The binder, an antibody Fv, covered a strongly acidic face of a GNAT family protein. This surface was made up of a loop and the helix that followed it, with neighbouring helices at its rim and several aromatic and aliphatic side chains among the carboxylates.

Target sequence: MITDPPQVHGFELRALEESDAPGLLDLFSDPEVCAFMDIEPLQTEFEALDIIDWAQAQAAQGVGVRWGVRQAGAPRLIGTVGFNRIERSRGRWGEIAYDLARDQWGRGVMSAILPAILARGFKDWELLRLEAMVTAGNTRSCTLLQRMGFRQEGVLARRGYWKGRAWDQLVFARLAD

Starting design: VH: EVQLEQSGAELMKPGASVKISCKATGYIDKLFAIEWIKQRPGHSLEWIGEIRFVNGKGYYNEKVKGKVTFTADASSNTAYMQLSSLTSEDSAVYYCARFHQGKSYWGQGTTLTVSS VL: DIELTQSPATLSVTPGDSVSLSCRASQSVRNGLHWYQQKSHESPRLLIKYASESSSGIPSRFSGSGSGTDFTLSINSVETEDFGVYFCQQLLKRHKTFGGGTKLDIK

All structures came from modelling, and every effect on binding was a prediction made by scoring those models, with nothing measured. Residues were numbered sequentially along each chain shown, without an antibody numbering scheme. Each mutant was built on the baseline, meaning the best design up to that point, and compared with it.

The first substitution was heavy-chain K30R, in CDR-H1, where the lysine lay against target W54. The mutant scored about level with the baseline and was not kept. Arginine preserved the contact with W54 and formed a salt bridge with target D38. Both side chains offer a long stem and a positive tip, which probably made them interchangeable here.

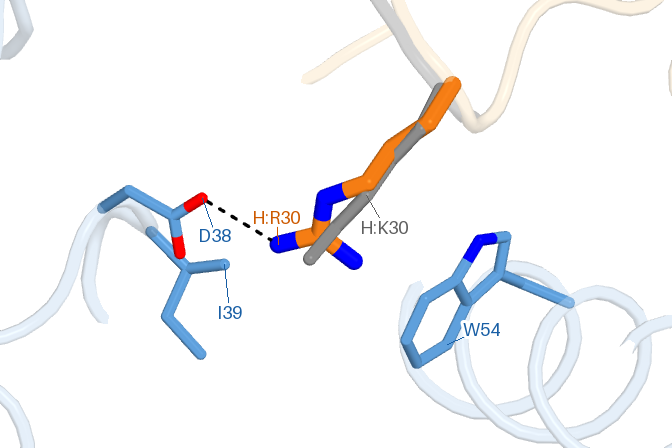
Heavy-chain K30R near target D38, I39 and W54, with the old side chain in gray, the new one in orange and target residues in blue. In every panel, a dashed line is a polar contact in that particular model; the text follows the consensus of the predictions, so the two can differ.

Heavy-chain N55G removed a CDR-H2 side chain that had rested on target A57. This mutant scored above the baseline and replaced it. The glycine only grazed target A57 and Q61, while heavy-chain Y59 settled against target D53. Some contacts disappeared: heavy-chain V54 left target A57, light-chain R94 left target L49, and light-chain L92 lost its backbone hydrogen bond to target E45. The contacts did not readily explain the gain, though glycine's backbone freedom may have let the loop sit differently.

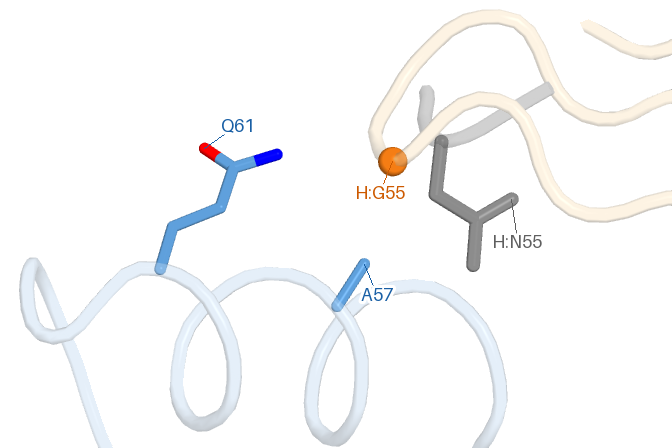
Heavy-chain N55G with target A57 and Q61.

Also in CDR-H2, heavy-chain R52 lay along target D50 and D53 and formed salt bridges with both. The R52N mutant scored below the baseline, so the arginine stayed. Asparagine, shorter and neutral, made only glancing contact with target D53 and W54. Heavy-chain L31 lost touch with target D50, and heavy-chain E50 now sat close to that aspartate, like charge against like. The arginine had probably both gripped the acidic helix and offset the binder's own nearby carboxylate.

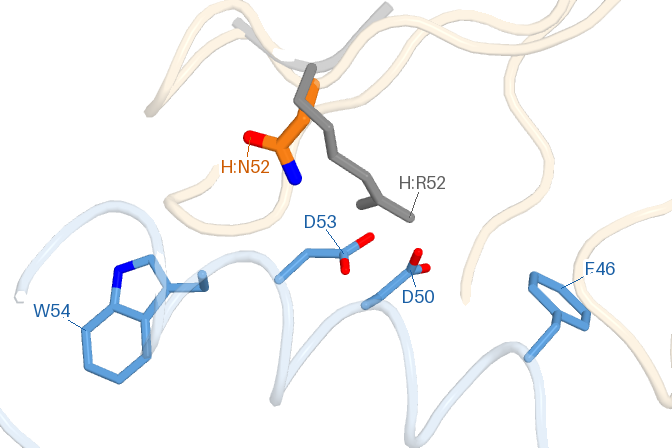
Heavy-chain R52N with target F46, D50, D53 and W54.

Heavy-chain Q101R changed a CDR-H3 glutamine that packed against target E40. The result scored far below the baseline and was dropped. Despite the acidic surroundings, the arginine formed no salt bridge and merely brushed target I39, E40 and E47. Heavy-chain K30 lost a salt bridge it made to target D38 in the baseline, and packing was lost between heavy-chain L31 and target I51 and between heavy-chain R52 and target D50. The longer side chain may have fitted poorly and displaced the neighbouring loops, outweighing any benefit of its charge.

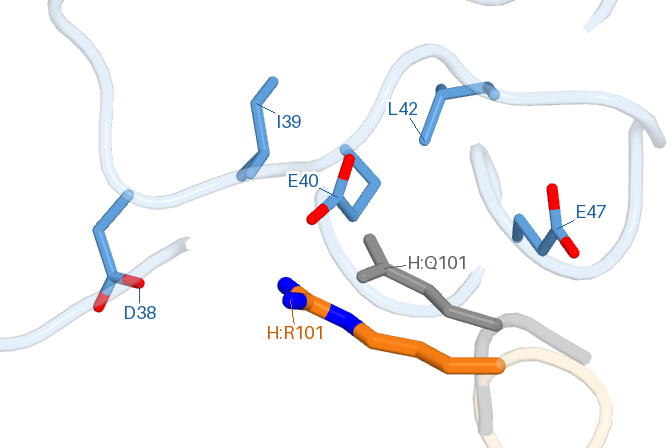
Heavy-chain Q101R with target D38, I39, E40, L42 and E47.

In CDR-H1, heavy-chain L31 sat against target D50, I51 and W54. With L31F the design scored above the baseline, and the substitution was carried forward. Phenylalanine held those contacts and also reached target I39. Light-chain L92 regained its backbone bond to target E45, and light-chain R94 returned to target L49. The larger ring probably filled the hydrophobic patch between the target's loop and helix more completely.

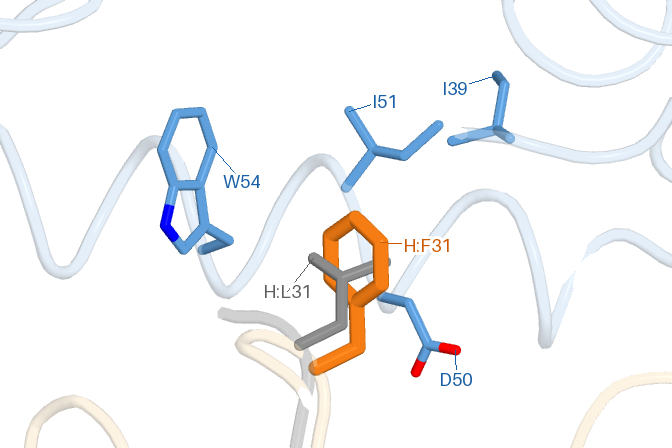
Heavy-chain L31F with target I39, D50, I51 and W54.

Light-chain K93, in CDR-L3, formed a salt bridge with target E45. Replacing it in K93G gave a mutant that scored much the same as the baseline, which was left unchanged. The bridge was gone, and glycine hardly touched target F46 and L49. The ion pair apparently contributed little, as is common when water can compete for both charges.

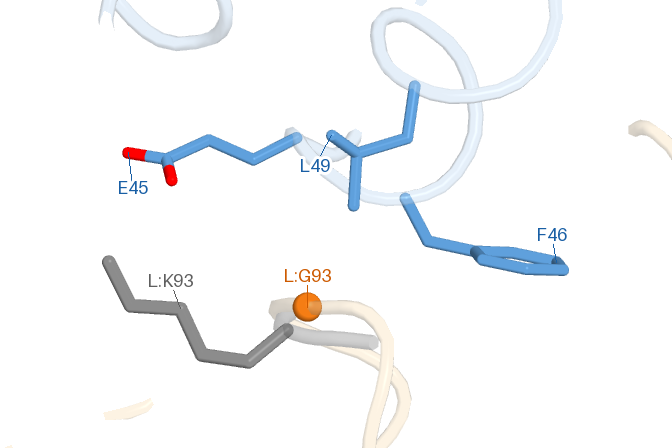
Light-chain K93G with target E45, F46 and L49.

Heavy-chain E50I replaced a CDR-H2 glutamate that sat close to the like charge of target D53. It scored below the baseline and was set aside. Isoleucine removed the apparent repulsion and packed against target F46, but heavy-chain Y59 no longer packed against target D53. The glutamate may have helped position neighbours such as heavy-chain R52, or the branched side chain may have fitted badly; the contacts did not settle this.

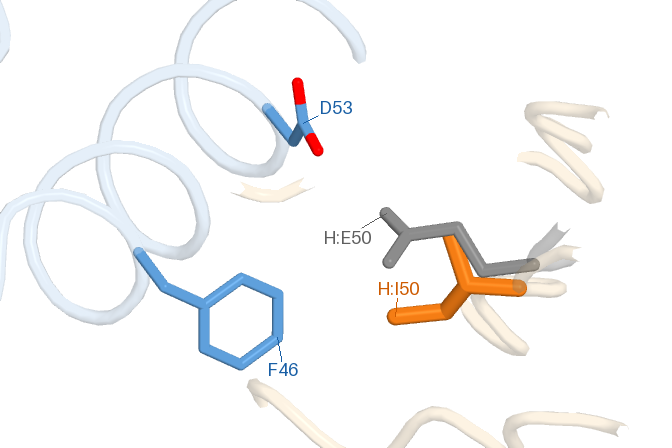
Heavy-chain E50I with target F46 and D53.

Light-chain L92, in CDR-L3, packed against target E45 and made backbone-to-backbone hydrogen bonds with target E45 and F46. The L92W mutant scored above the baseline and took its place. Tryptophan kept these interactions and spread onto target L25 and T44. Across the interface, heavy-chain Q101 gained a hydrogen bond to the backbone of target E40 and packed against target E47. The broad indole probably covered surface that leucine could not reach while leaving the backbone pairing intact.

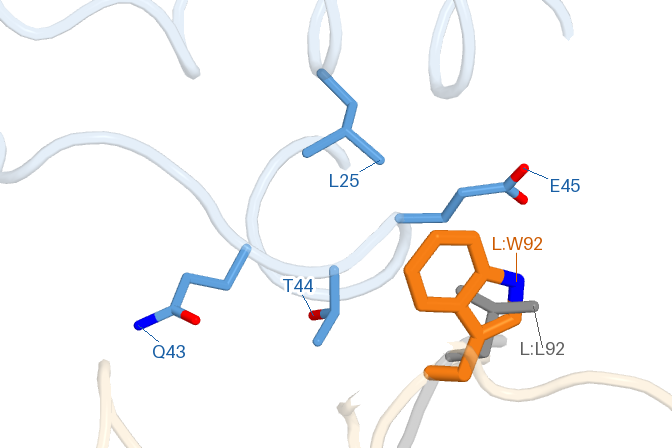
Light-chain L92W with target L25, Q43, T44 and E45.

Further along CDR-L3, light-chain R94 bridged to target E18 and D53 and lay across target L49. Substituting it, in R94N, produced a mutant that scored far below the baseline and was discarded. Asparagine retained only a faint contact with target F46. Heavy-chain K57 picked up a salt bridge to target E18, and light-chain K93 traded its bridge to target E45 for simple packing. The arginine's reach and charge, which tied together separate target helices, were the likely missing ingredients.

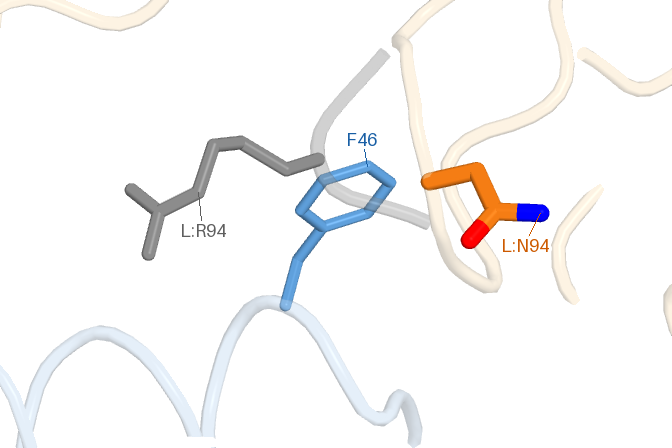
Light-chain R94N with target F46, the old binder being laid onto the new pose.

Light-chain K93N again altered the lysine paired with target E45. Its score was close to the baseline's, and lysine was retained. Asparagine made no salt bridge and only skimmed target F46. Together with the glycine mutant, this suggested that the position needed neither a charge nor a long side chain.

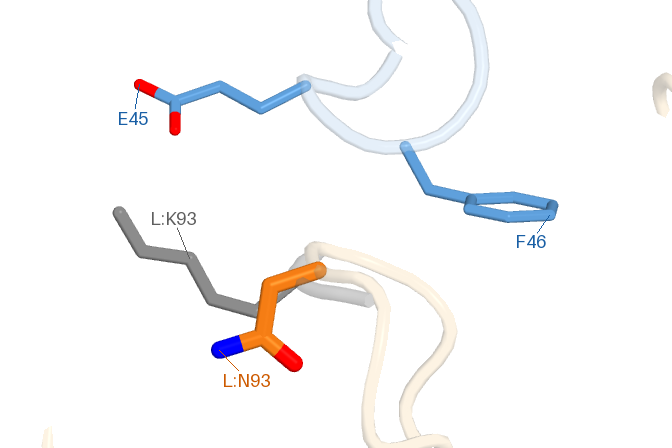
Light-chain K93N with target E45 and F46.

Heavy-chain G55N restored the original asparagine where glycine had been lightly touching target A57 and Q61. The mutant scored on a par with the baseline, so glycine remained. The asparagine and heavy-chain V54 both packed against target A57 again, heavy-chain E50 and R52 met target F46, and heavy-chain Y59 lost its packing on target D53. Glycine's earlier advantage was not seen with heavy-chain F31 and light-chain W92 present, so it may have depended on context.

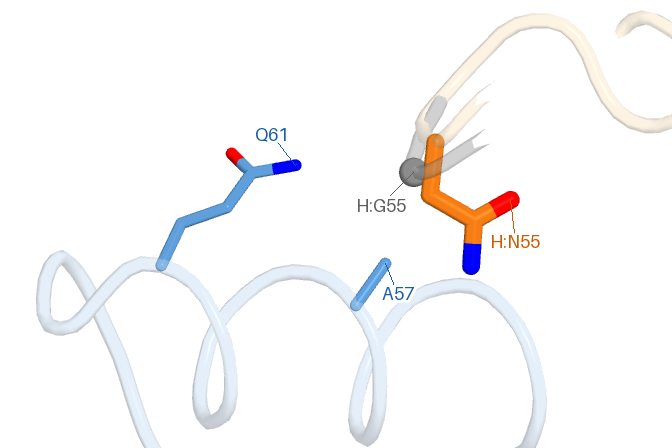
Heavy-chain G55N with target A57 and Q61.

Heavy-chain E35D shortened a CDR-H1 glutamate that was only just in contact with target F46. It scored neither clearly above nor below the baseline and was not adopted. Aspartate had no persistent contact with the target. The charge was conserved, and the lost contact was probably too marginal to matter.

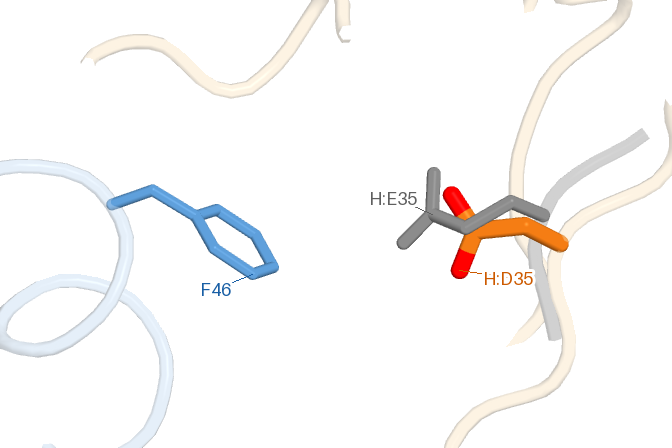
Heavy-chain E35D with target F46.

At the edge of the interface, heavy-chain Y27 in CDR-H1 grazed target Y161. Y27F left the score essentially where it was, and the baseline stood. Phenylalanine made no lasting target contact, so the tyrosine hydroxyl seemed to have added little.

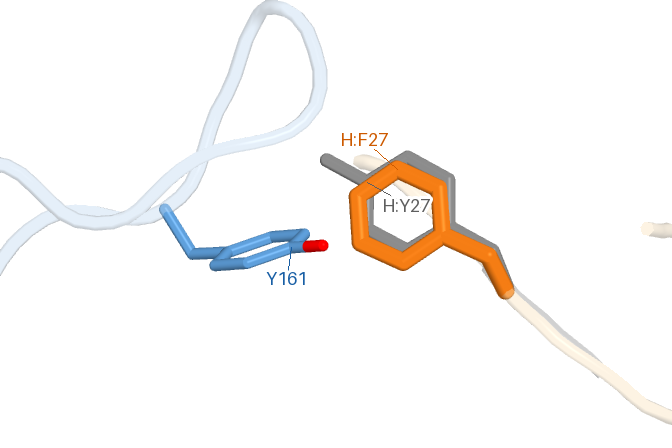
Heavy-chain Y27F with target Y161.

Heavy-chain F99Y added a hydroxyl to a CDR-H3 ring in slight contact with target F46. This mutant scored about even with the baseline and was not taken forward. Tyrosine made no stable contact with the target, and heavy-chain Q101 lost its backbone bond to target E40 and its packing against target E47. Those contacts may have counted for little by themselves.

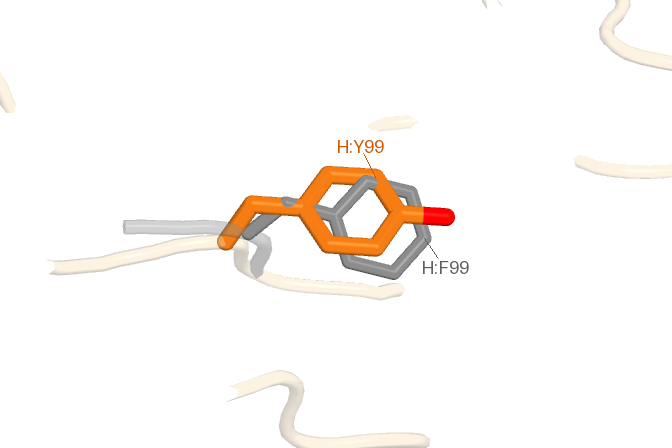
Heavy-chain F99Y, with no target residue close enough to be drawn.

The best design overall carried heavy-chain L31F + N55G and light-chain L92W. It scored far above the starting design, and its interface was predicted with confidence.

Final design: VH: EVQLEQSGAELMKPGASVKISCKATGYIDKFFAIEWIKQRPGHSLEWIGEIRFVGGKGYYNEKVKGKVTFTADASSNTAYMQLSSLTSEDSAVYYCARFHQGKSYWGQGTTLTVSS VL: DIELTQSPATLSVTPGDSVSLSCRASQSVRNGLHWYQQKSHESPRLLIKYASESSSGIPSRFSGSGSGTDFTLSINSVETEDFGVYFCQQLWKRHKTFGGGTKLDIK

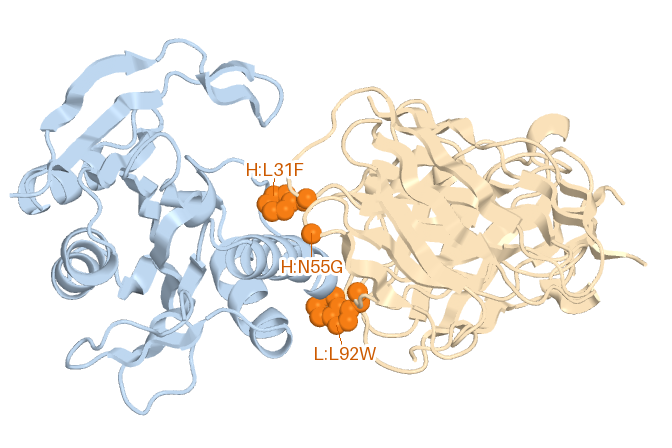
The whole final complex, with the target in pale blue, the binder in pale orange and side chains that differ from the start as orange spheres.

Against this target, the predictions favored well-placed arginines combined with large aromatic side chains. Heavy-chain R52 served target D50 and D53, and light-chain R94 served target E18, D53 and L49. Phenylalanine at heavy-chain 31 suited the patch around target I39, I51 and W54, while tryptophan at light-chain 92 covered target L25, T44 and E45 and kept the backbone pairing. Glutamine was preferred to arginine at heavy-chain 101, and glutamate to isoleucine at heavy-chain 50. Light-chain 93 and heavy-chain 27, 30, 35 and 99 tolerated the substitutions tried, and glycine at heavy-chain 55 helped in only one background. The predictions argued against trading either key arginine for a short neutral residue, adding positive charge merely because the surface was acidic, or assuming that removing a like-charge contact would help.